# A nanobody against an alpha-actinin-like protein

A protein surface that mixes nonpolar and charged side chains makes two demands of a partner. The nonpolar groups need a cover that fits closely enough to exclude water, while any polar group buried along the way needs a replacement for the water it loses. Here a nanobody faces that problem on an arthropod alpha-actinin-like protein, whose sequence as shown may represent a single domain.

Target sequence: MGELRGLKALEAWSRKATDGYKGVKVCNLTTSWRDGLAFCALIHHFRPDLIEFDSLTKENALFNNQLAFSVAAKHLGVTALLDAEDMVTCAEPDLWSVATYLSQFYEVFEGSKHRTTTTDKPSTQPSNH

Starting nanobody: QVQLQESGGGLVQAGGSLRLSCAASGSISRVYGMGWYRQAPGKQRELVAHSDSDGSTKYADSVKGRFTISRDNAKNTVYLQMNSLKPEDTAVYYCNALIELESGKVAQYWGQGTQVTVSS

All structures and outcomes come from computational prediction, and none has been checked by experiment. Residues are numbered sequentially along each chain, without an antibody numbering scheme, and CDR1, CDR2 and CDR3 are the nanobody's variable loops.

Every substitution is in the nanobody. Each variant is made from and compared with the reference, the best design so far, which it replaces only if predicted binding improves. The first reference is the starting nanobody, whose placement on the target is uncertain.

## G33->D and S103->G

This variant adds a carboxylate at G33 in CDR1 and removes the side chain of S103 in CDR3. Neither original residue has a dependable target contact. Predicted binding is reduced, and the placement remains uncertain. The pair restricts the backbone in one loop and loosens it in another, but the effects cannot be separated.

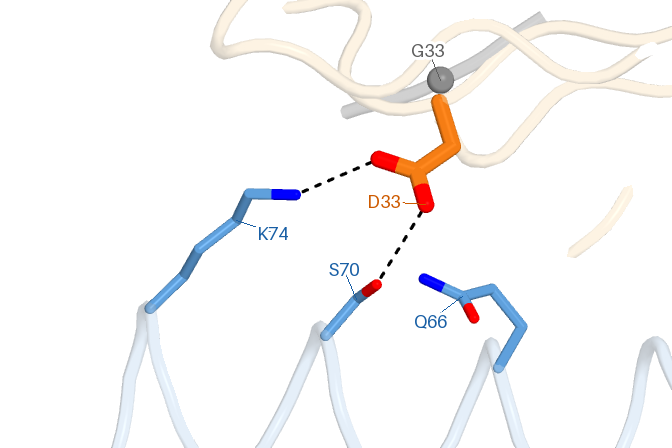
G33->D near target Q66, S70 and K74, with the old binder overlaid on the new pose, the old side chain in gray, the new one in orange and target residues in blue. In every panel, a dashed line is a polar contact in that particular model; the description keeps to bonds found in a majority of the models.

## Y32->N and L98->I

A small amide replaces the ring of Y32 in CDR1, and L98 in CDR3 becomes its isomer, isoleucine. The partners of both original residues are unknown. The combination reduces predicted binding. No reliable arrangement emerges to show whether the lost ring or the altered branching matters more.

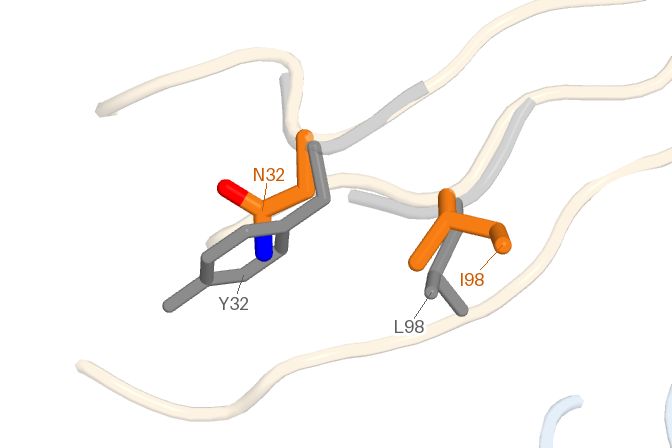
Y32->N and L98->I, with the old binder overlaid on the new pose and no target residue near enough to draw.

## S53->A and G104->M

S53 in CDR2 loses its hydroxyl, while G104 in CDR3 gains a long nonpolar side chain. Neither has an established place on the target. Predicted binding is reduced, and the complex is still poorly defined. Glycine permits backbone shapes that methionine disfavors, which is one possible cost.

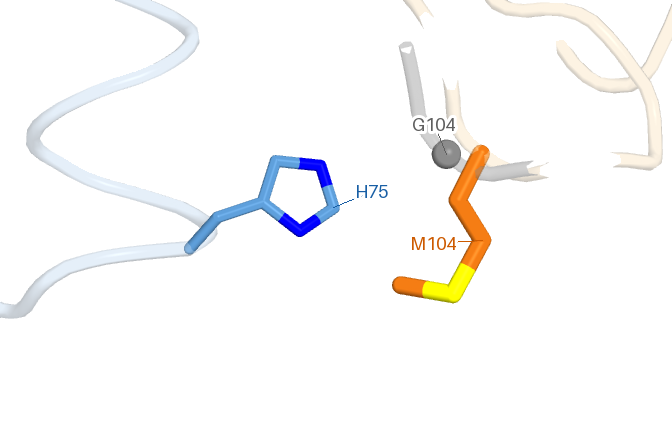
G104->M near target H75, with the old binder overlaid on the new pose.

## N96->F

At the base of CDR3, N96 has no known target partner, and the substitution exchanges its amide for an aromatic ring. The result is reduced predicted binding. The added nonpolar surface does not settle the nanobody into any one position, so contacts offer no explanation.

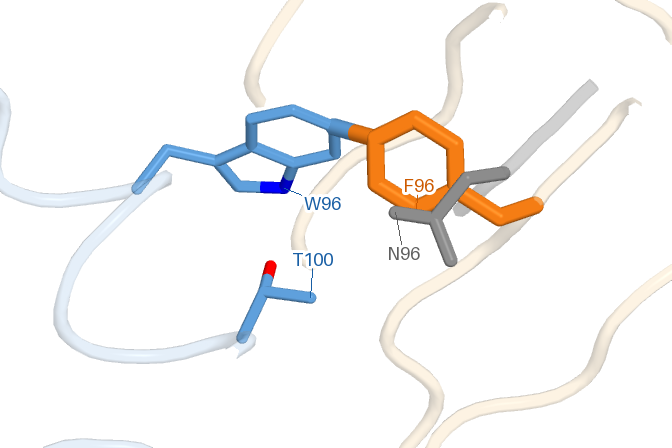
N96->F with target W96 and T100.

## Y32->I and S103->K

Y32 in CDR1 becomes branched and aliphatic, and S103 in CDR3 becomes long and positively charged. What they touch in the reference is unresolved. Together the substitutions reduce predicted binding. The variant's interface is also unresolved, and the loss cannot be assigned to either one.

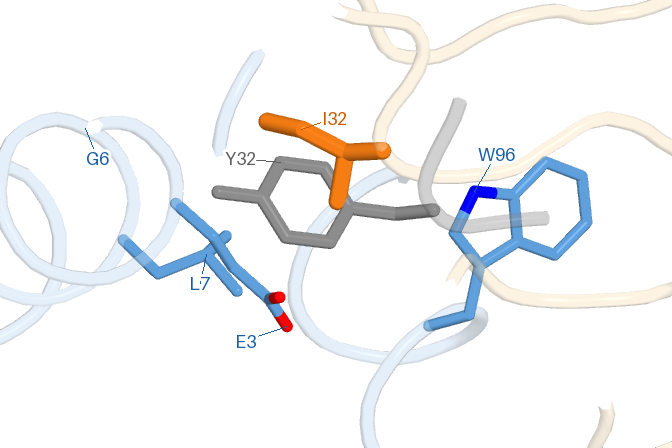
Y32->I with target E3, G6, L7 and W96.

## H50->N and S53->T

Both substitutions lie in CDR2, at residues with no assignable contacts. Asparagine replaces the imidazole of H50, and threonine adds a methyl group to S53. Predicted binding is again reduced. Both new side chains can still form hydrogen bonds, but the model gives no trustworthy picture of their partners.

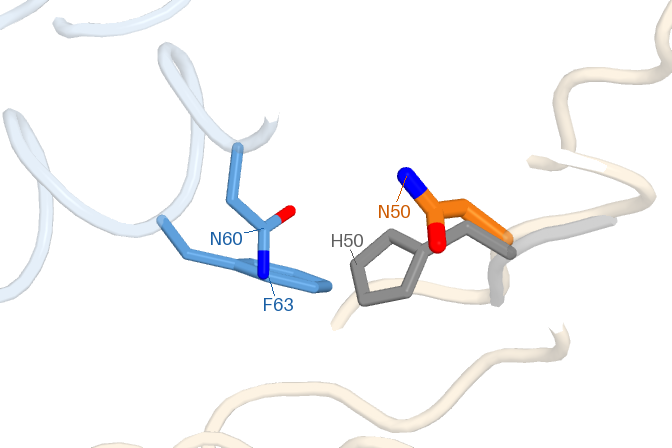
H50->N near target N60 and F63, with the old binder overlaid on the new pose.

## K58->Y

K58 in CDR2, which has no defined partner in the reference, trades its flexible, charged side chain for a phenol. This reduces predicted binding. The lost charge could matter, although the variant is too uncertainly placed to show it.

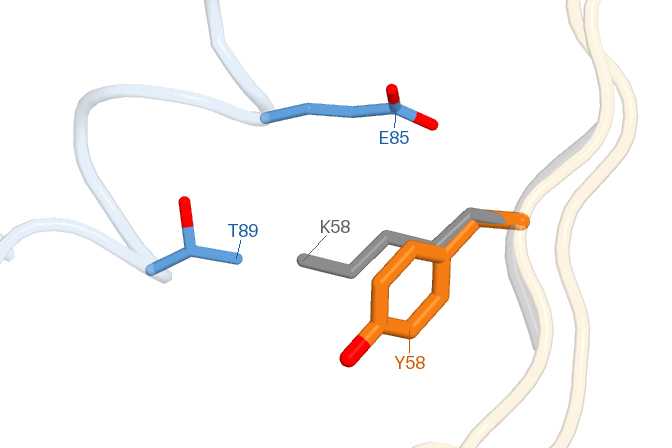
K58->Y near target E85 and T89, with the old binder overlaid on the new pose.

## Y32->F

This substitution removes only the hydroxyl from Y32 in CDR1, whose contacts are undetermined. Predicted binding is reduced. Keeping the ring is not enough to match tyrosine in this background, and no dependable interface appears to explain why.

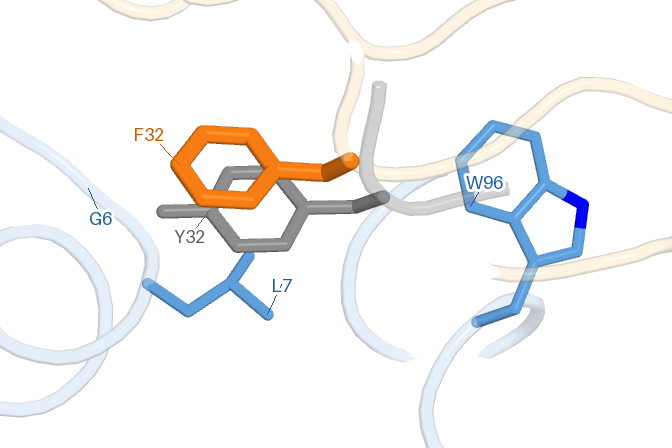
Y32->F with target G6, L7 and W96.

## V106->T

Threonine keeps the shape of V106 in CDR3 but exchanges a methyl group for a hydroxyl. The valine has no firmly modelled contact. The variant shows reduced predicted binding, and its position on the target stays in doubt. A hydroxyl is harder to bury than a methyl group, which may contribute.

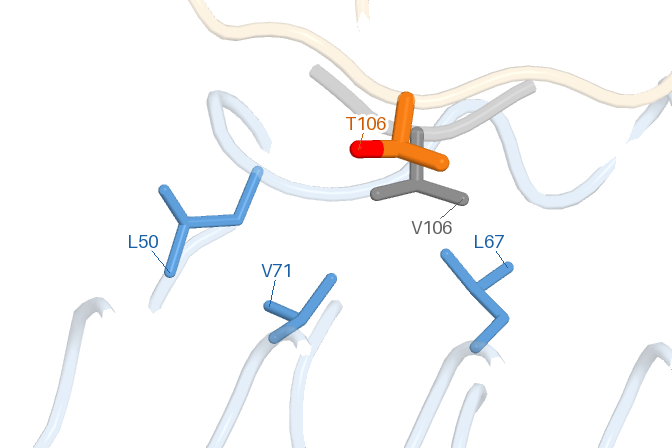
V106->T near target L50, L67 and V71, with the old binder overlaid on the new pose.

## Q108->A

The reference is still the starting nanobody, in which Q108, late in CDR3, has no identifiable partner. Alanine cuts its side chain back to a methyl group. Predicted binding is greatly improved, and this variant becomes the reference.

The nanobody now takes a well-defined position, with A108 only grazing target T100 and S103. Such light contact is unlikely to account for the gain. More plausibly, glutamine is too long or too polar for the space beside the target helix, and shortening it lets the rest of CDR3 settle.

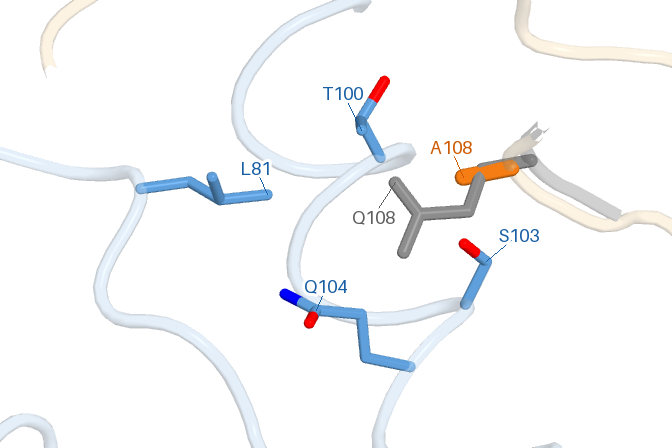
Q108->A with target L81, T100, S103 and Q104.

## G35->E and G104->V

Two glycines acquire side chains. In the reference, G35 of CDR1 lies lightly against target W96, and G104 of CDR3 forms a backbone-to-backbone hydrogen bond with target G6. Predicted binding is sharply reduced.

The nanobody shifts to a different pose, where E35 rests against target F63 and V104 brushes target L50. Glutamate may crowd the original interface, or valine may distort the turn that presents the backbone hydrogen bond. Either could displace the nanobody.

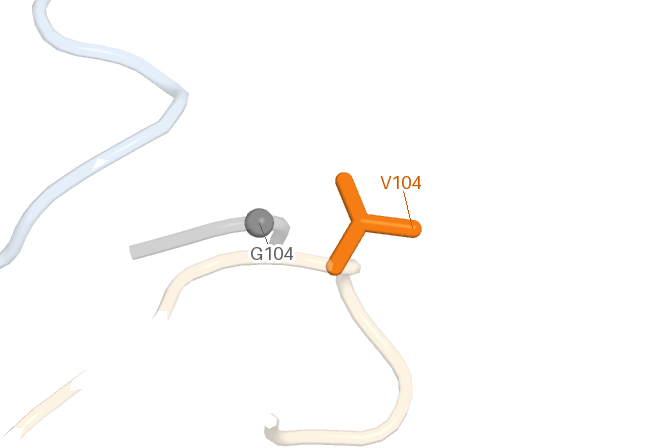
G104->V, with the old binder overlaid on the new pose and no target residue within drawing range.

## G35->T and E102->Q

G35, at the edge of target W96, receives a branched side chain. E102 in CDR3, whose backbone hydrogen-bonds to target R5, loses its charge. The pair greatly reduces predicted binding, and the nanobody no longer has a reliable placement.

Both variants that enlarge G35 fare badly, suggesting little room there, but each carries a second substitution. Neutralizing E102 could also weaken a general attraction to target R5, even though the modelled hydrogen bond uses the backbone.

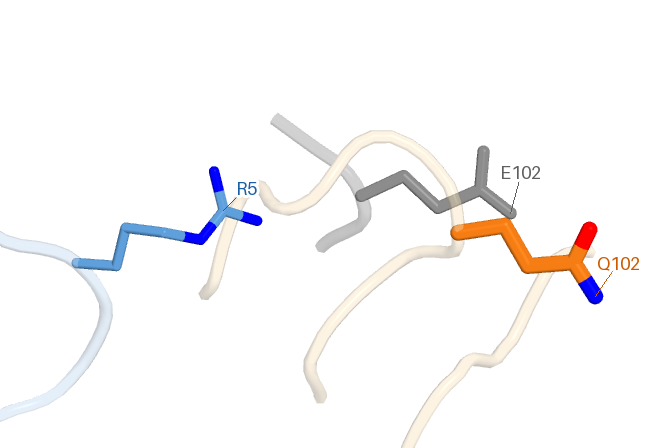
E102->Q beside target R5, with the variant overlaid on the reference pose.

## Y32->Q and K105->R

Y32 in CDR1 lies against target L7 and hydrogen-bonds to its backbone. K105 in CDR3 rests on target Y106 and forms a salt bridge with target E107. The substitutions replace the ring with a flexible amide and the amine with a guanidinium group. Predicted binding is improved, and both join A108 in the new reference.

Q32 only skims target L7 and W96, without the former hydrogen bond. R105 keeps both of lysine's interactions, and nanobody V106 gains contact with target L10. Arginine's flat, charged end may suit the neighboring ring and carboxylate, or removing the tyrosine may let CDR3 sit closer. Neither substitution is tested alone. The earlier losses with asparagine, isoleucine and phenylalanine at position 32, in a different background, caution against treating tyrosine's removal as helpful in itself.

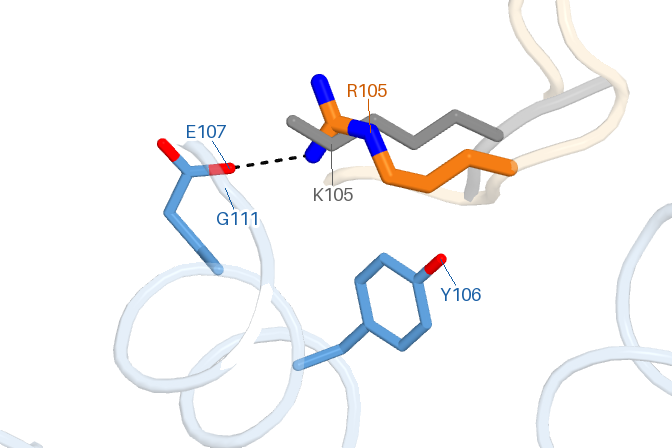
K105->R with target Y106, E107 and G111.

## L98->F

L98 in CDR3 nestles against W96 and A99 on a target helix. Phenylalanine keeps the position nonpolar while making it larger and flatter. Predicted binding is reduced by a wide margin, and the defined pose is lost. The rigid ring probably cannot fit the space that leucine occupies.

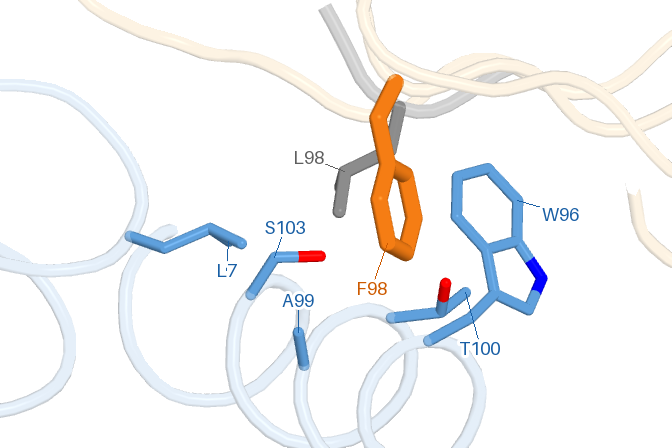
L98->F with target L7, W96, A99, T100 and S103, the variant overlaid on the reference pose.

## L98->M and E100->K

Unbranched methionine replaces L98 at its contact with target W96 and A99. Lysine reverses the charge of E100 in CDR3, which lies against target R5 and G6 and forms a salt bridge with R5. Predicted binding is heavily reduced, and the placement becomes uncertain.

In the reference arrangement, lysine would bring a positive charge toward the target's arginine, a likely source of repulsion. Methionine may also fit less well than leucine, so the charge reversal cannot take all the blame.

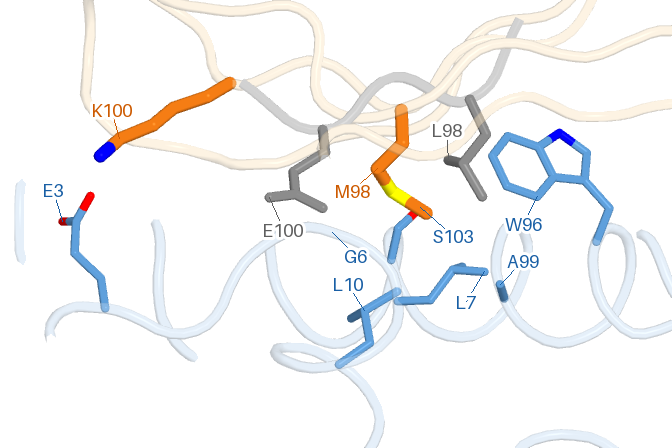
L98->M and E100->K with target E3, G6, L7, L10, W96, A99 and S103.

## L98->I

This substitution, now made alone, moves the branch of L98 one carbon nearer the backbone without changing its size. The leucine's partners are target W96 and A99. A large reduction in predicted binding follows.

I98 retains both partners and also reaches target T100, as does nanobody W110, so the contacts do not explain the loss. Branching close to the backbone may strain the loop or loosen the fit. Together with the phenylalanine and methionine variants, this suggests that leucine's shape matters beyond its hydrophobicity.

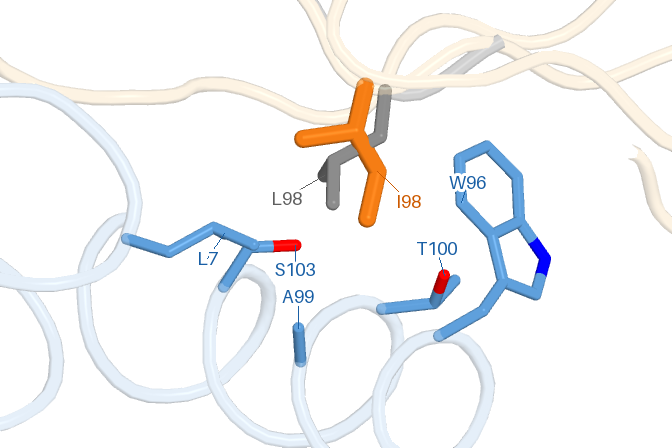
L98->I with target L7, W96, A99, T100 and S103.

## M34->L

M34 in CDR1 makes marginal contact with target W96, and leucine offers a branched side chain of similar size. Predicted binding is essentially unchanged, so the reference keeps methionine.

L34 has no consistent target contact, while nanobody framework residue Y94 gains one with P126 near the target's C-terminus. Position 34 probably contributes little directly to the interface.

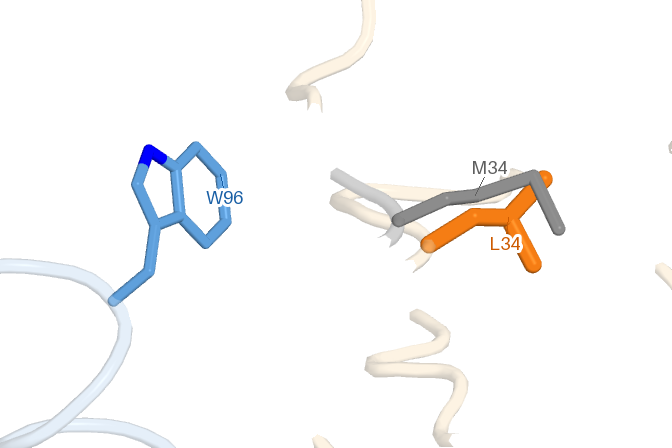
M34->L with target W96.

## The resulting design

The best design carries Y32->Q, K105->R and Q108->A. Its predicted binding is greatly improved over that of the starting nanobody, and its interface is modelled with confidence.

Final nanobody: QVQLQESGGGLVQAGGSLRLSCAASGSISRVQGMGWYRQAPGKQRELVAHSDSDGSTKYADSVKGRFTISRDNAKNTVYLQMNSLKPEDTAVYYCNALIELESGRVAAYWGQGTQVTVSS

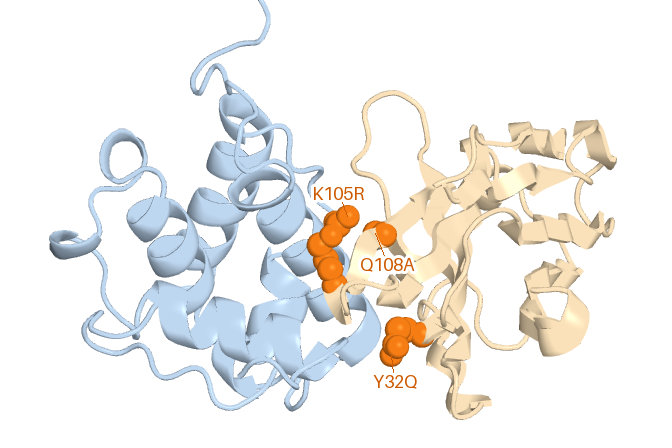
The whole final complex, with the target in pale blue, the nanobody in pale orange and the side chains that differ from the start as orange spheres.

## What the target asks of a binder

The predictions favor a CDR3 that combines close nonpolar fit with complementary charge. It has leucine at 98 against target W96 and A99, valine at 106 against target G6, L7 and L10, and a small side chain at 108. Alanine at 108 is the only improvement traced to a single substitution.

Around these positions, the favored design pairs an acidic side chain at 100 with target R5 and a basic one at 105 with target E107, beside target Y106. Arginine at 105 is supported only in combination with glutamine at 32. The backbones of nanobody L101 and E102 hydrogen-bond to target R5, and that of G104 to target G6, so the loop's shape is worth preserving.

Other modelled contacts broaden the interface. In CDR2, H50 hydrogen-bonds to target D94 and lies against target W96, while K58 also contacts D94. Framework residues Y37, R45 and W110 gather around target L81, and framework Q44 meets target A80 and hydrogen-bonds to the backbone of target L82. None of these positions is varied once the pose is defined, so their preferences remain open.

The predictions argue against an aromatic or beta-branched residue at 98, and against returning to glutamine at 108. Less certainly, because the evidence comes from paired substitutions, they disfavor side chains at G35 and G104, methionine at 98, a positive charge at 100 and loss of the negative charge at 102.